# Designing a minibinder against an Mss4-like protein

A phenylalanine on a helix of the target, an Mss4-like protein from Dictyosteliaceae, gathers several side chains of a 63-residue minibinder around its ring. All structures and outcomes described here are computational predictions, and none has been measured.

Target sequence: MENDNNNQQPQEEEPQLIEREIEGVTVLPPPFIQDPITNETTIIQKEEAEPAKETRNEEGFLLKTIHCRLCDCKILTPKNAKLVEKQITLINKKQSNTAEDLKYMWFLPDMFQFENIAFTKDVNSTHKYLSCAECEQEVIGIHYIGSKENYVAHDRIIYK

Starting binder: MEVLDPDSLGISKSKIRRIKRRLRRRADDDDYFYIIMIKYDDNTYLLFELTPDGEVYIFKYTR

Co-folded model of the target and the binder:
Amino acid sequence: MENDNNNQQPQEEEPQLIEREIEGVTVLPPPFIQDPITNETTIIQKEEAEPAKETRNEEGFLLKTIHCRLCDCKILTPKNAKLVEKQITLINKKQSNTAEDLKYMWFLPDMFQFENIAFTKDVNSTHKYLSCAECEQEVIGIHYIGSKENYVAHDRIIYK
Amino acid sequence: MEVLDPDSLGISKSKIRRIKRRLRRRADDDDYFYIIMIKYDDNTYLLFELTPDGEVYIFKYTR
């Protein structure tokens, strides 16, 4: 039995954004932005080839290391990331007012599996975009706040 | 949570300064505040948080 009532260790508590209290007066508002995807956003429908079979085992779990395609920073080593088909729209940071509908995602249930990752502000209290911690030049995925699920787009990374 | 000395974290001082500088530049941009998470070892993570007041804080999280 692994539970220990006298050991007040919280169970796998995720780090939370630290809002600094202004001394005894107010709590600062949470840092969020409006969704950059609007009715004026051009949504590009990408036809994606399935990732090469060497990227995953028979159960769909990642077998290669995922790196940033711009600066080669290590994002994720082979662990519990699983390839899934999930249609997700990701913004293009470098191309004004565009986004892409992408289908092949590496699902990661635990944000602590990332080696080097950056999170944006909360978008409409629903999600944060993910980017490479080193260069932050491209959105490579999404973190859903409510479910704590993470998805990294196959189309926006490289393997090693 | 505490503000940590970069030397005590075993990460290059130049890497820490680059991350802080990059995050501070974003504080001048009205659009974004970032959290950067870097895995130090299997149980230890470093979080860099740009706060609304424009400061960058470094937290060590051990699970």
């Amino acid at each position: 039995m692994e539970n220990d009532n006298n050991n007040q260790q919280p169970q796998e508590e995720e780090p939370q954004l630290i809002e600094r209290e202004i001394e005894g007066v107010t709590v600062l508002p949470p840092p969020f932005i409006q969704d950059p995807i609007t009715n004026e956003t051009t949504i590009i429908q990408k036809e994606e080839a399935e990732p090469a079979k060497e990227t995953r085992n028979e159960e769909g779990f990642l077998l290669k290391t995922i790196h940033c395609r711009l600066c080669d920073c290590k994002i994720l080593t082979p662990k519990n990331a699983k390839l899934v088909e999930k249609q997700i729209t990701l913004i293009n940071k470098k191309q004004s007012n565009t986004a892409e509908d992408l289908k092949y995602m590496w699902f990661l249930p635990d944000m602590f599996q990332f080696e080097n990752i950056a999170f944006t502000k909360d978008v409409n209290s629903t999600h944060k975009y993910l980017s490479c911690a080193e260069c932050e030049q491209e959105v490579i995925g999404i973190h859903y706040i409510g479910s704590k699920e993470n998805y990294v787009a196959h189309d926006r990374i490289i393997y090693k | 949570m505490e503000v940590l000395d970069p030397d005590s974290l075993g990460i290059s001082k130049s890497k820490i300064r680059r991350i802080k500088r990059r995050l501070r530049r974003r504080a001048d941009d009205d659009d974004y505040f970032y959290i950067i998470m870097i895995k130090y070892d299997d149980n230890t993570y470093l979080l860099f948080e740009l706060t609304p007041d424009g400061e960058v804080y470094i937290f060590k999280y051990t699970r």

That phenylalanine is F112. Beside it, binder strand 1 pairs with the target backbone from E115 to K121, while binder helix 1 faces the target's acidic E134 and E136. Each design mutates the template, the best binder so far, and is compared with it. Mutated residues always belong to the binder.

## 1. R26Q/I36M

R26 in helix 1 forms a salt bridge with target E136, and I36 in strand 1 rests against target A118 and A133. The design ranks lower. No reliable pose emerges, so contacts cannot show whether the lost charge or the longer side chain is responsible.

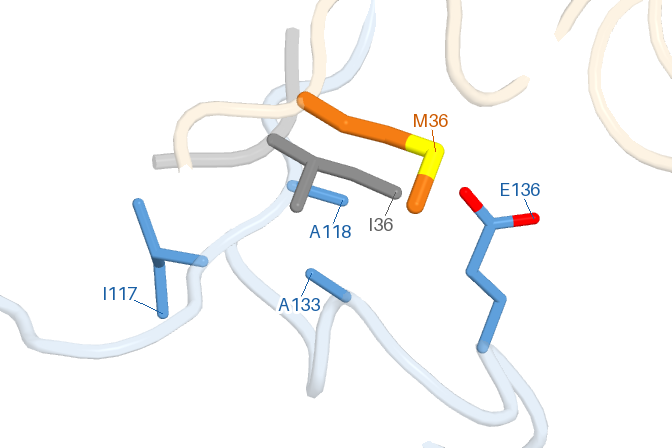
I36M near target I117, A118, A133 and E136, with the old side chain gray, the new one orange and target residues blue. Dashes in these pictures mark polar contacts in a single prediction; the text counts only contacts that most of the models share.

## 2. F59Y/Y61R

In strand 3, F59 has no steady partner, while Y61 lies against target P15 and F112 and hydrogen-bonds to the E13 backbone. Predicted affinity is essentially unchanged, and the template stays. R61 still reaches F112 in a shifted pose, which may suffice here.

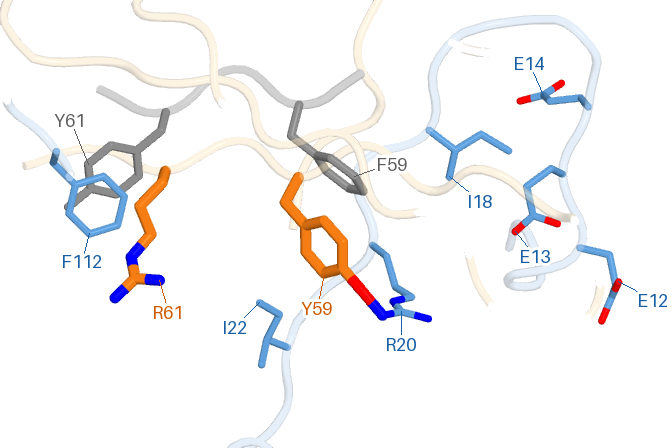
Y61R and F59Y with target E13, I18, R20 and F112.

## 3. R22K/E49V

R22 in helix 1 hydrogen-bonds to the target backbone at A133 and E134 and pairs with E136; E49 in strand 2 makes no lasting contact. The design ranks about level and is not adopted. K22 keeps the hydrogen bonds and salt bridge, suggesting that either basic residue can serve this acidic loop.

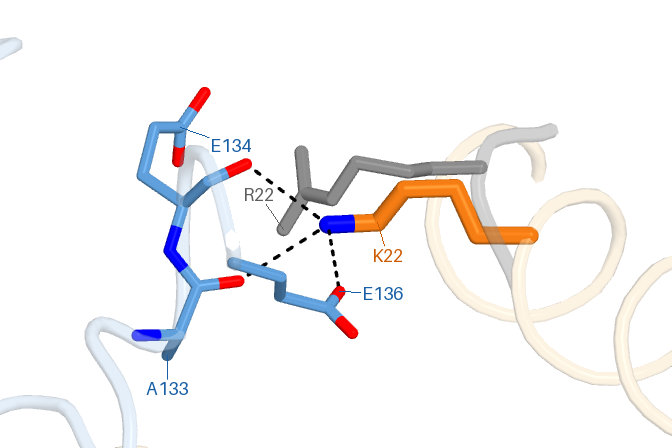
R22K beside target A133, E134 and E136.

## 4. D31E/F33G

Loop residue D31 makes a backbone hydrogen bond to target K121. F33 in strand 1 leans on target P31 and K121 and pairs with the K121 backbone. The predicted effect is positive, and this becomes the template.

In the shifted pose, E31 lies against K121, the G33 backbone bonds to target K128, and binder Y34 gains contacts with target A118 and E136. Glycine may let the strand settle differently, although neither mutation is tested alone.

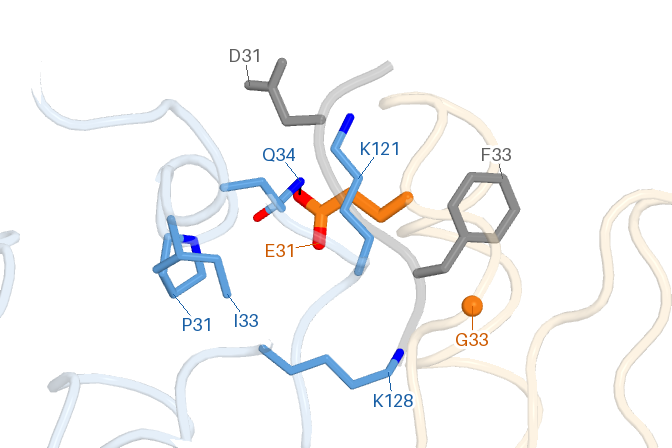
F33G and D31E near target P31, K121 and K128, with the old binder laid onto the new pose.

## 5. R26K

R26 still links helix 1 to target E136 through a salt bridge. With lysine, predicted affinity increases, and the mutation is carried forward. The bridge survives, and binder K60 and Y61 gain contacts with target P10 and E14, respectively. The benefit may come from repositioning the binder, since the local contact does not explain it.

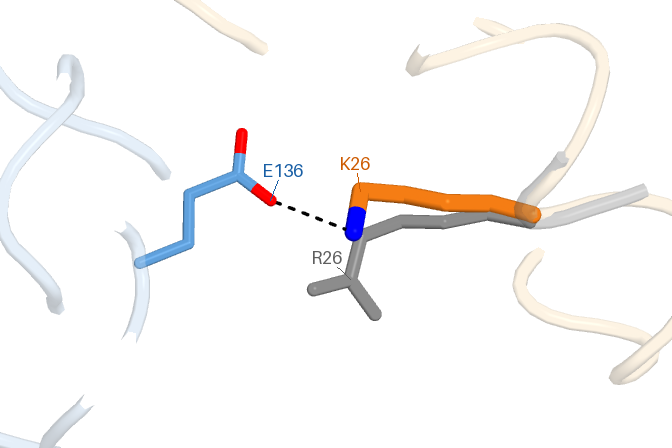
R26K and target E136, with the old binder laid onto the new pose.

## 6. D29K/Y34S

D29 in helix 1 grazes target K121. Y34 in strand 1 contacts target A118, T120 and E136, hydrogen-bonding to the last. The pair is predicted to stabilize the complex and joins the template.

K29 finds no steady partner, and S34 only brushes target F119, T120 and K121, so direct contacts do not account for the gain. Added positive charge may suit the acidic surface, or a smaller residue may ease the strand's fit.

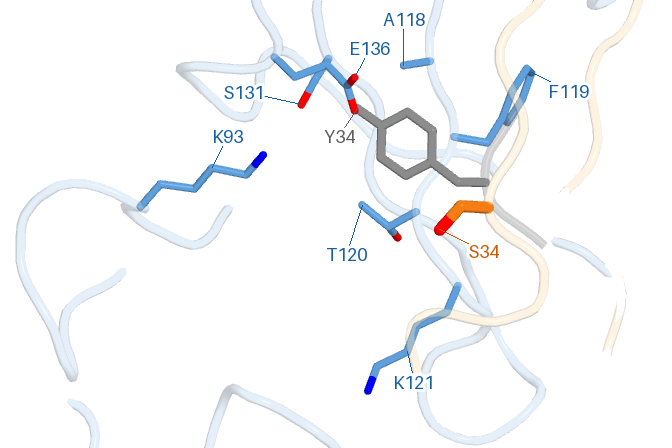
Y34S among target A118, F119, T120, K121 and E136.

## 7. K39L

K39 in strand 1 meets target E115 through both a backbone hydrogen bond and a salt bridge, though it also sits near the positive target K79. Predicted affinity decreases. Leucine retains the backbone bond but cannot pair charges, and binder R63 loses its bridge to target D110. These attractions probably outweigh any repulsion from K79.

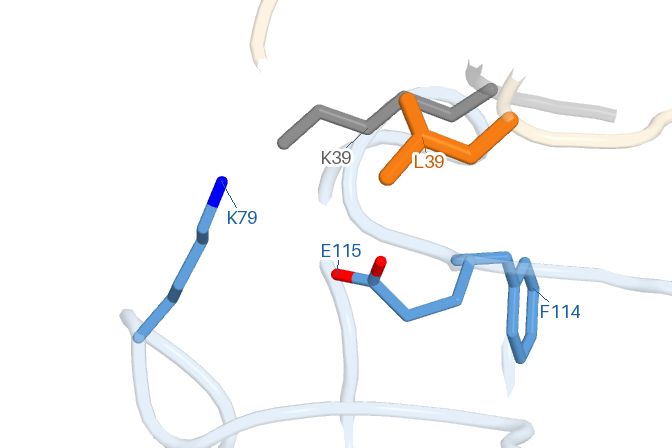
K39L beside target K79, F114 and E115.

## 8. D5T/K39L

Loop residue D5 has no stable target contact, and K39 bridges to target E115. This combination ranks below the template. T5 stays unengaged, while L39 again keeps the backbone bond without the salt bridge, pointing to that loss as the shared cost.

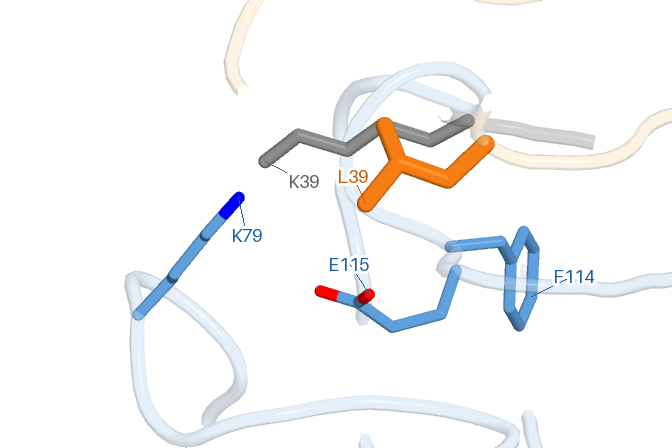
K39L with target K79, F114 and E115 around it.

## 9. Y32F/I36R

Loop residue Y32 skims target V27, P30 and K121, and I36 lightly contacts target I117, A118, A133 and E136. The predicted effect is strongly negative, and no dependable pose is found. A long, charged arginine may fit poorly against the nonpolar residues there, but Y32F could also contribute.

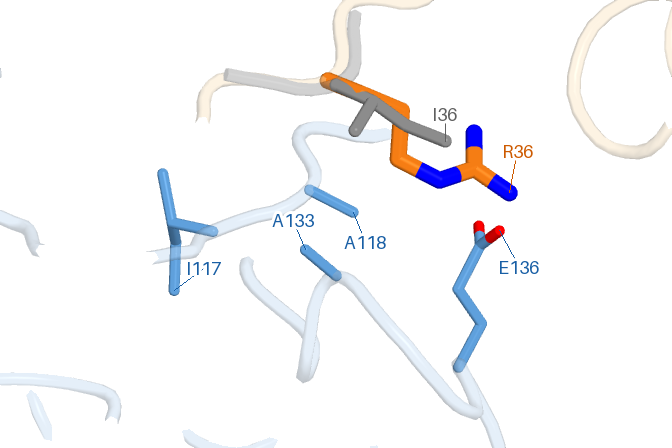
I36R near target I117, A118, A133 and E136, with the variant laid onto the earlier design's pose.

## 10. E49V/R63M

E49 lacks a regular partner, whereas the terminal R63 forms a salt bridge with target D110. The design ranks far lower. V49 remains unengaged, and M63 merely grazes target F112. The lost bridge is the likelier cause, since E49V is tolerated alongside R22K in design 3.

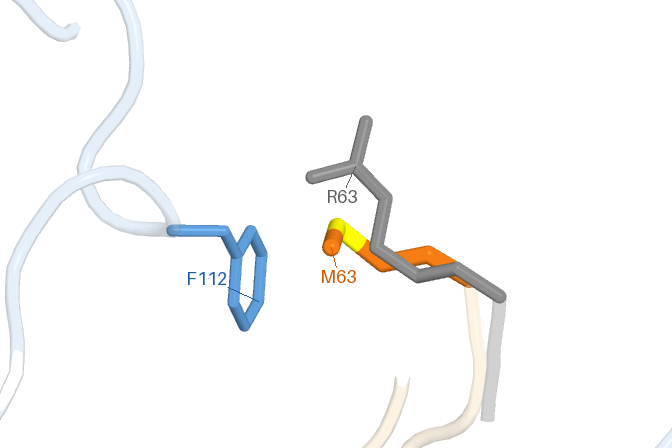
R63M and target F112, with the old binder laid onto the new pose.

## 11. Y32F/G54Q

Y32 makes only glancing contacts with target V27, P30 and K121, and G54 in strand 3 makes none that persist. Predicted affinity decreases sharply. The binder shifts, bringing F32 against target K93 and T120, while Q54 finds no partner. Both designs containing Y32F fall steeply, so the hydroxyl may matter, but replacing glycine could also strain the backbone.

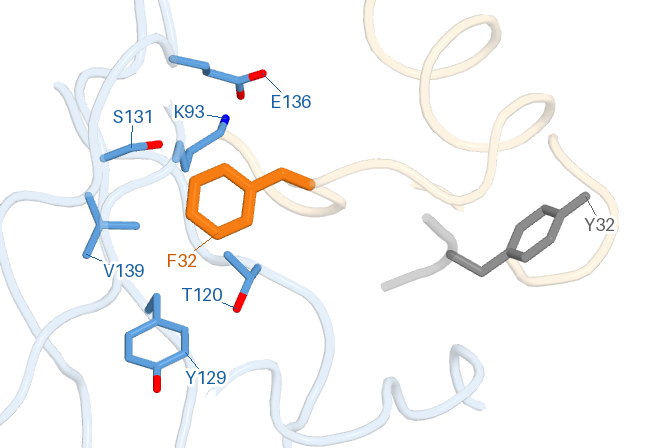
Y32F near target K93, T120 and Y129, with the old binder laid onto the new pose.

## 12. E55V/F59L

Along strand 3, E55 brushes target E21 and I22, and F59 now rests on target L17. The mutations are predicted to destabilize the complex greatly. V55 and L59 gain backbone hydrogen bonds to target E23 and I18, but binder Y61 leaves target F112 and binder R63 loses target D110. The strand seems to move at the expense of more valuable contacts.

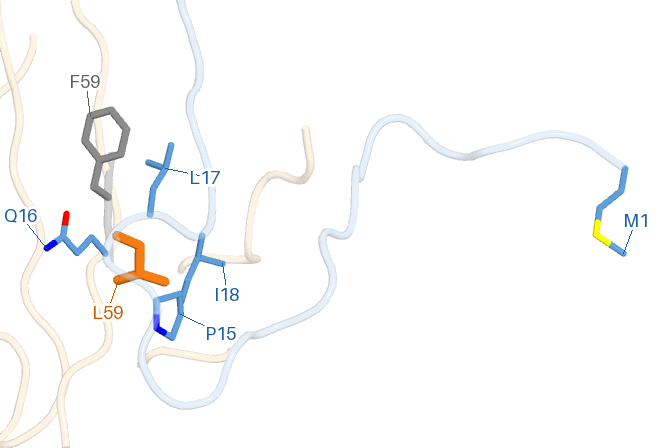
F59L alongside target P15, Q16, L17 and I18.

## 13. R18K/R22E

In helix 1, R18 just reaches target E134, while R22 engages target A133, E134 and E136. The predicted effect is large and negative. K18 forms a salt bridge with E134, but E22 holds none of the old contacts. Since lysine is tolerated at 22, reversing the charge beside two target glutamates is the probable cause.

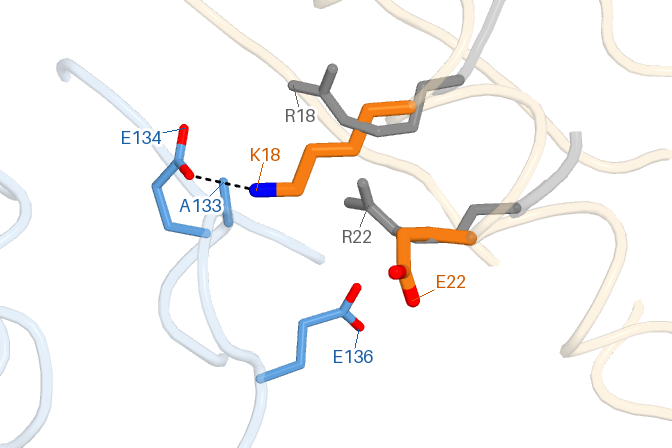
R22E and R18K with target A133, E134 and E136.

## 14. Y61W

Y61 in strand 3 lies against both P15 and F112 of the target. Tryptophan ranks lower. It keeps F112 but loses P15, perhaps because the larger ring cannot sit against both.

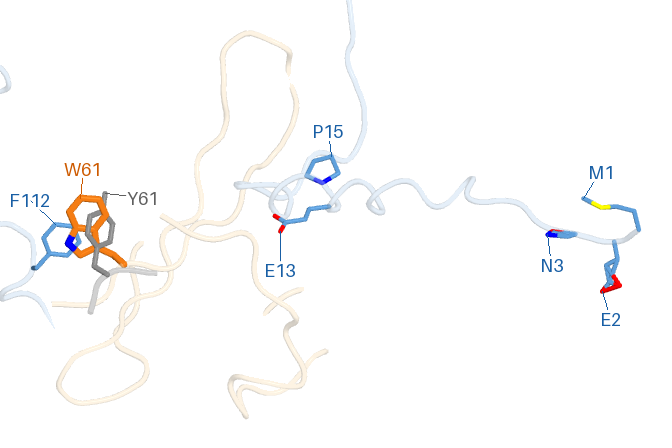
Y61W near target E13, P15 and F112.

## 15. Y61R

Arginine replaces the same tyrosine against target P15 and F112. Predicted affinity decreases. Like tryptophan, R61 retains only F112. The mutation shows no net cost alongside F59Y in design 2, so the value of tyrosine apparently depends on the surrounding sequence and pose.

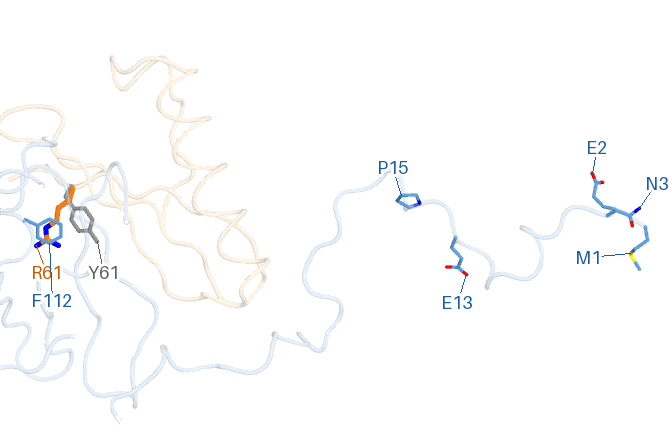
Y61R near target E13, P15 and F112.

## 16. K15E/K60Y

K15 in helix 1 forms a salt bridge with target E134, and K60 in strand 3 pairs backbones with target Q16. Together the mutations are predicted to destabilize the complex. Neither new residue keeps a steady contact. Repulsion from E134, disturbed strand pairing or both could be responsible.

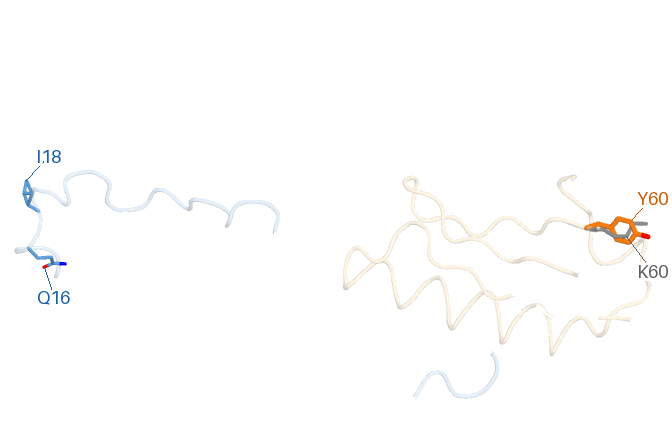
K60Y beside target Q16 and I18.

## 17. F59Y

F59 in strand 3 sets its ring against target L17. The predicted effect is neutral, and the template is retained. Y59 touches L17 more lightly, suggesting that this contact has some leeway.

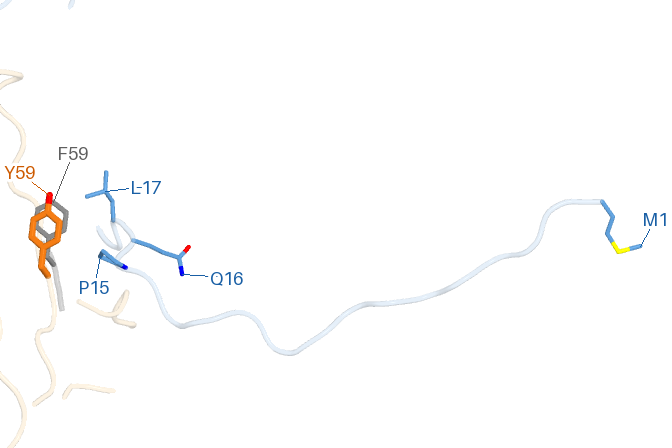
F59Y with target P15, Q16 and L17.

## 18. E55R

E55 in strand 3 sits at the fringe of target E21 and I22. With arginine, the design ranks much lower. R55 only skims the target from E21 to G24 and forms no salt bridge, despite the nearby glutamates. A few contacts appear elsewhere, leaving the drop unexplained.

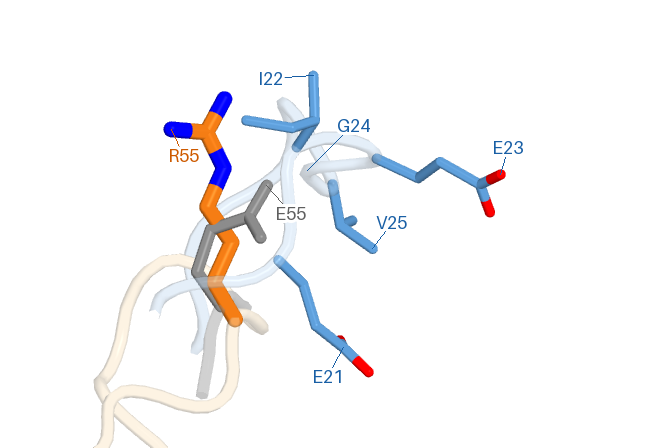
R55 replacing E55 along target E21, I22, E23, G24 and V25.

## The resulting binder

Design 6 is the best overall. It carries R26K/D29K/D31E/F33G/Y34S and ranks far higher than the starting binder.

Final sequence: MEVLDPDSLGISKSKIRRIKRRLRRKADKDEYGSIIMIKYDDNTYLLFELTPDGEVYIFKYTR

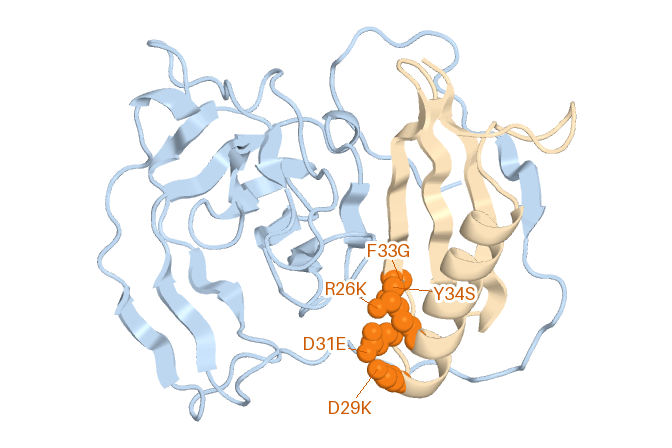
The whole final complex, with the target pale blue, the binder pale orange and side chains that differ from the start as orange spheres.

## What this target wants from a binder

The predictions favor backbone pairing along two target segments. Binder I35, M37 and K39 pair with target F119, I117 and E115, while binder V56, I58 and K60 follow the target from E21 back to Q16. Binder M37, Y45 and Y61 offer nonpolar and aromatic surfaces to target F112, with tyrosine preferred at 61 in the final template. Either phenylalanine or tyrosine suits 59.

Around this core, the models favor basic side chains: binder K15 for target E134, arginine or lysine at 22 and lysine at 26 for target E136, K39 for target E115, and R63 for target D110. Binder K20 and R24 also bridge to target E21 but are untested. Small residues at 33 and 34 are favored in combination with E31 and K29.

The predictions argue against acidic residues at 15 or 22, nonpolar ones at 39 or 63, and longer side chains at 36, although of these only position 39 is tested alone. Designs that replace binder Y32 or E55 all rank far lower, so sparse contacts do not guarantee that a position is free to change.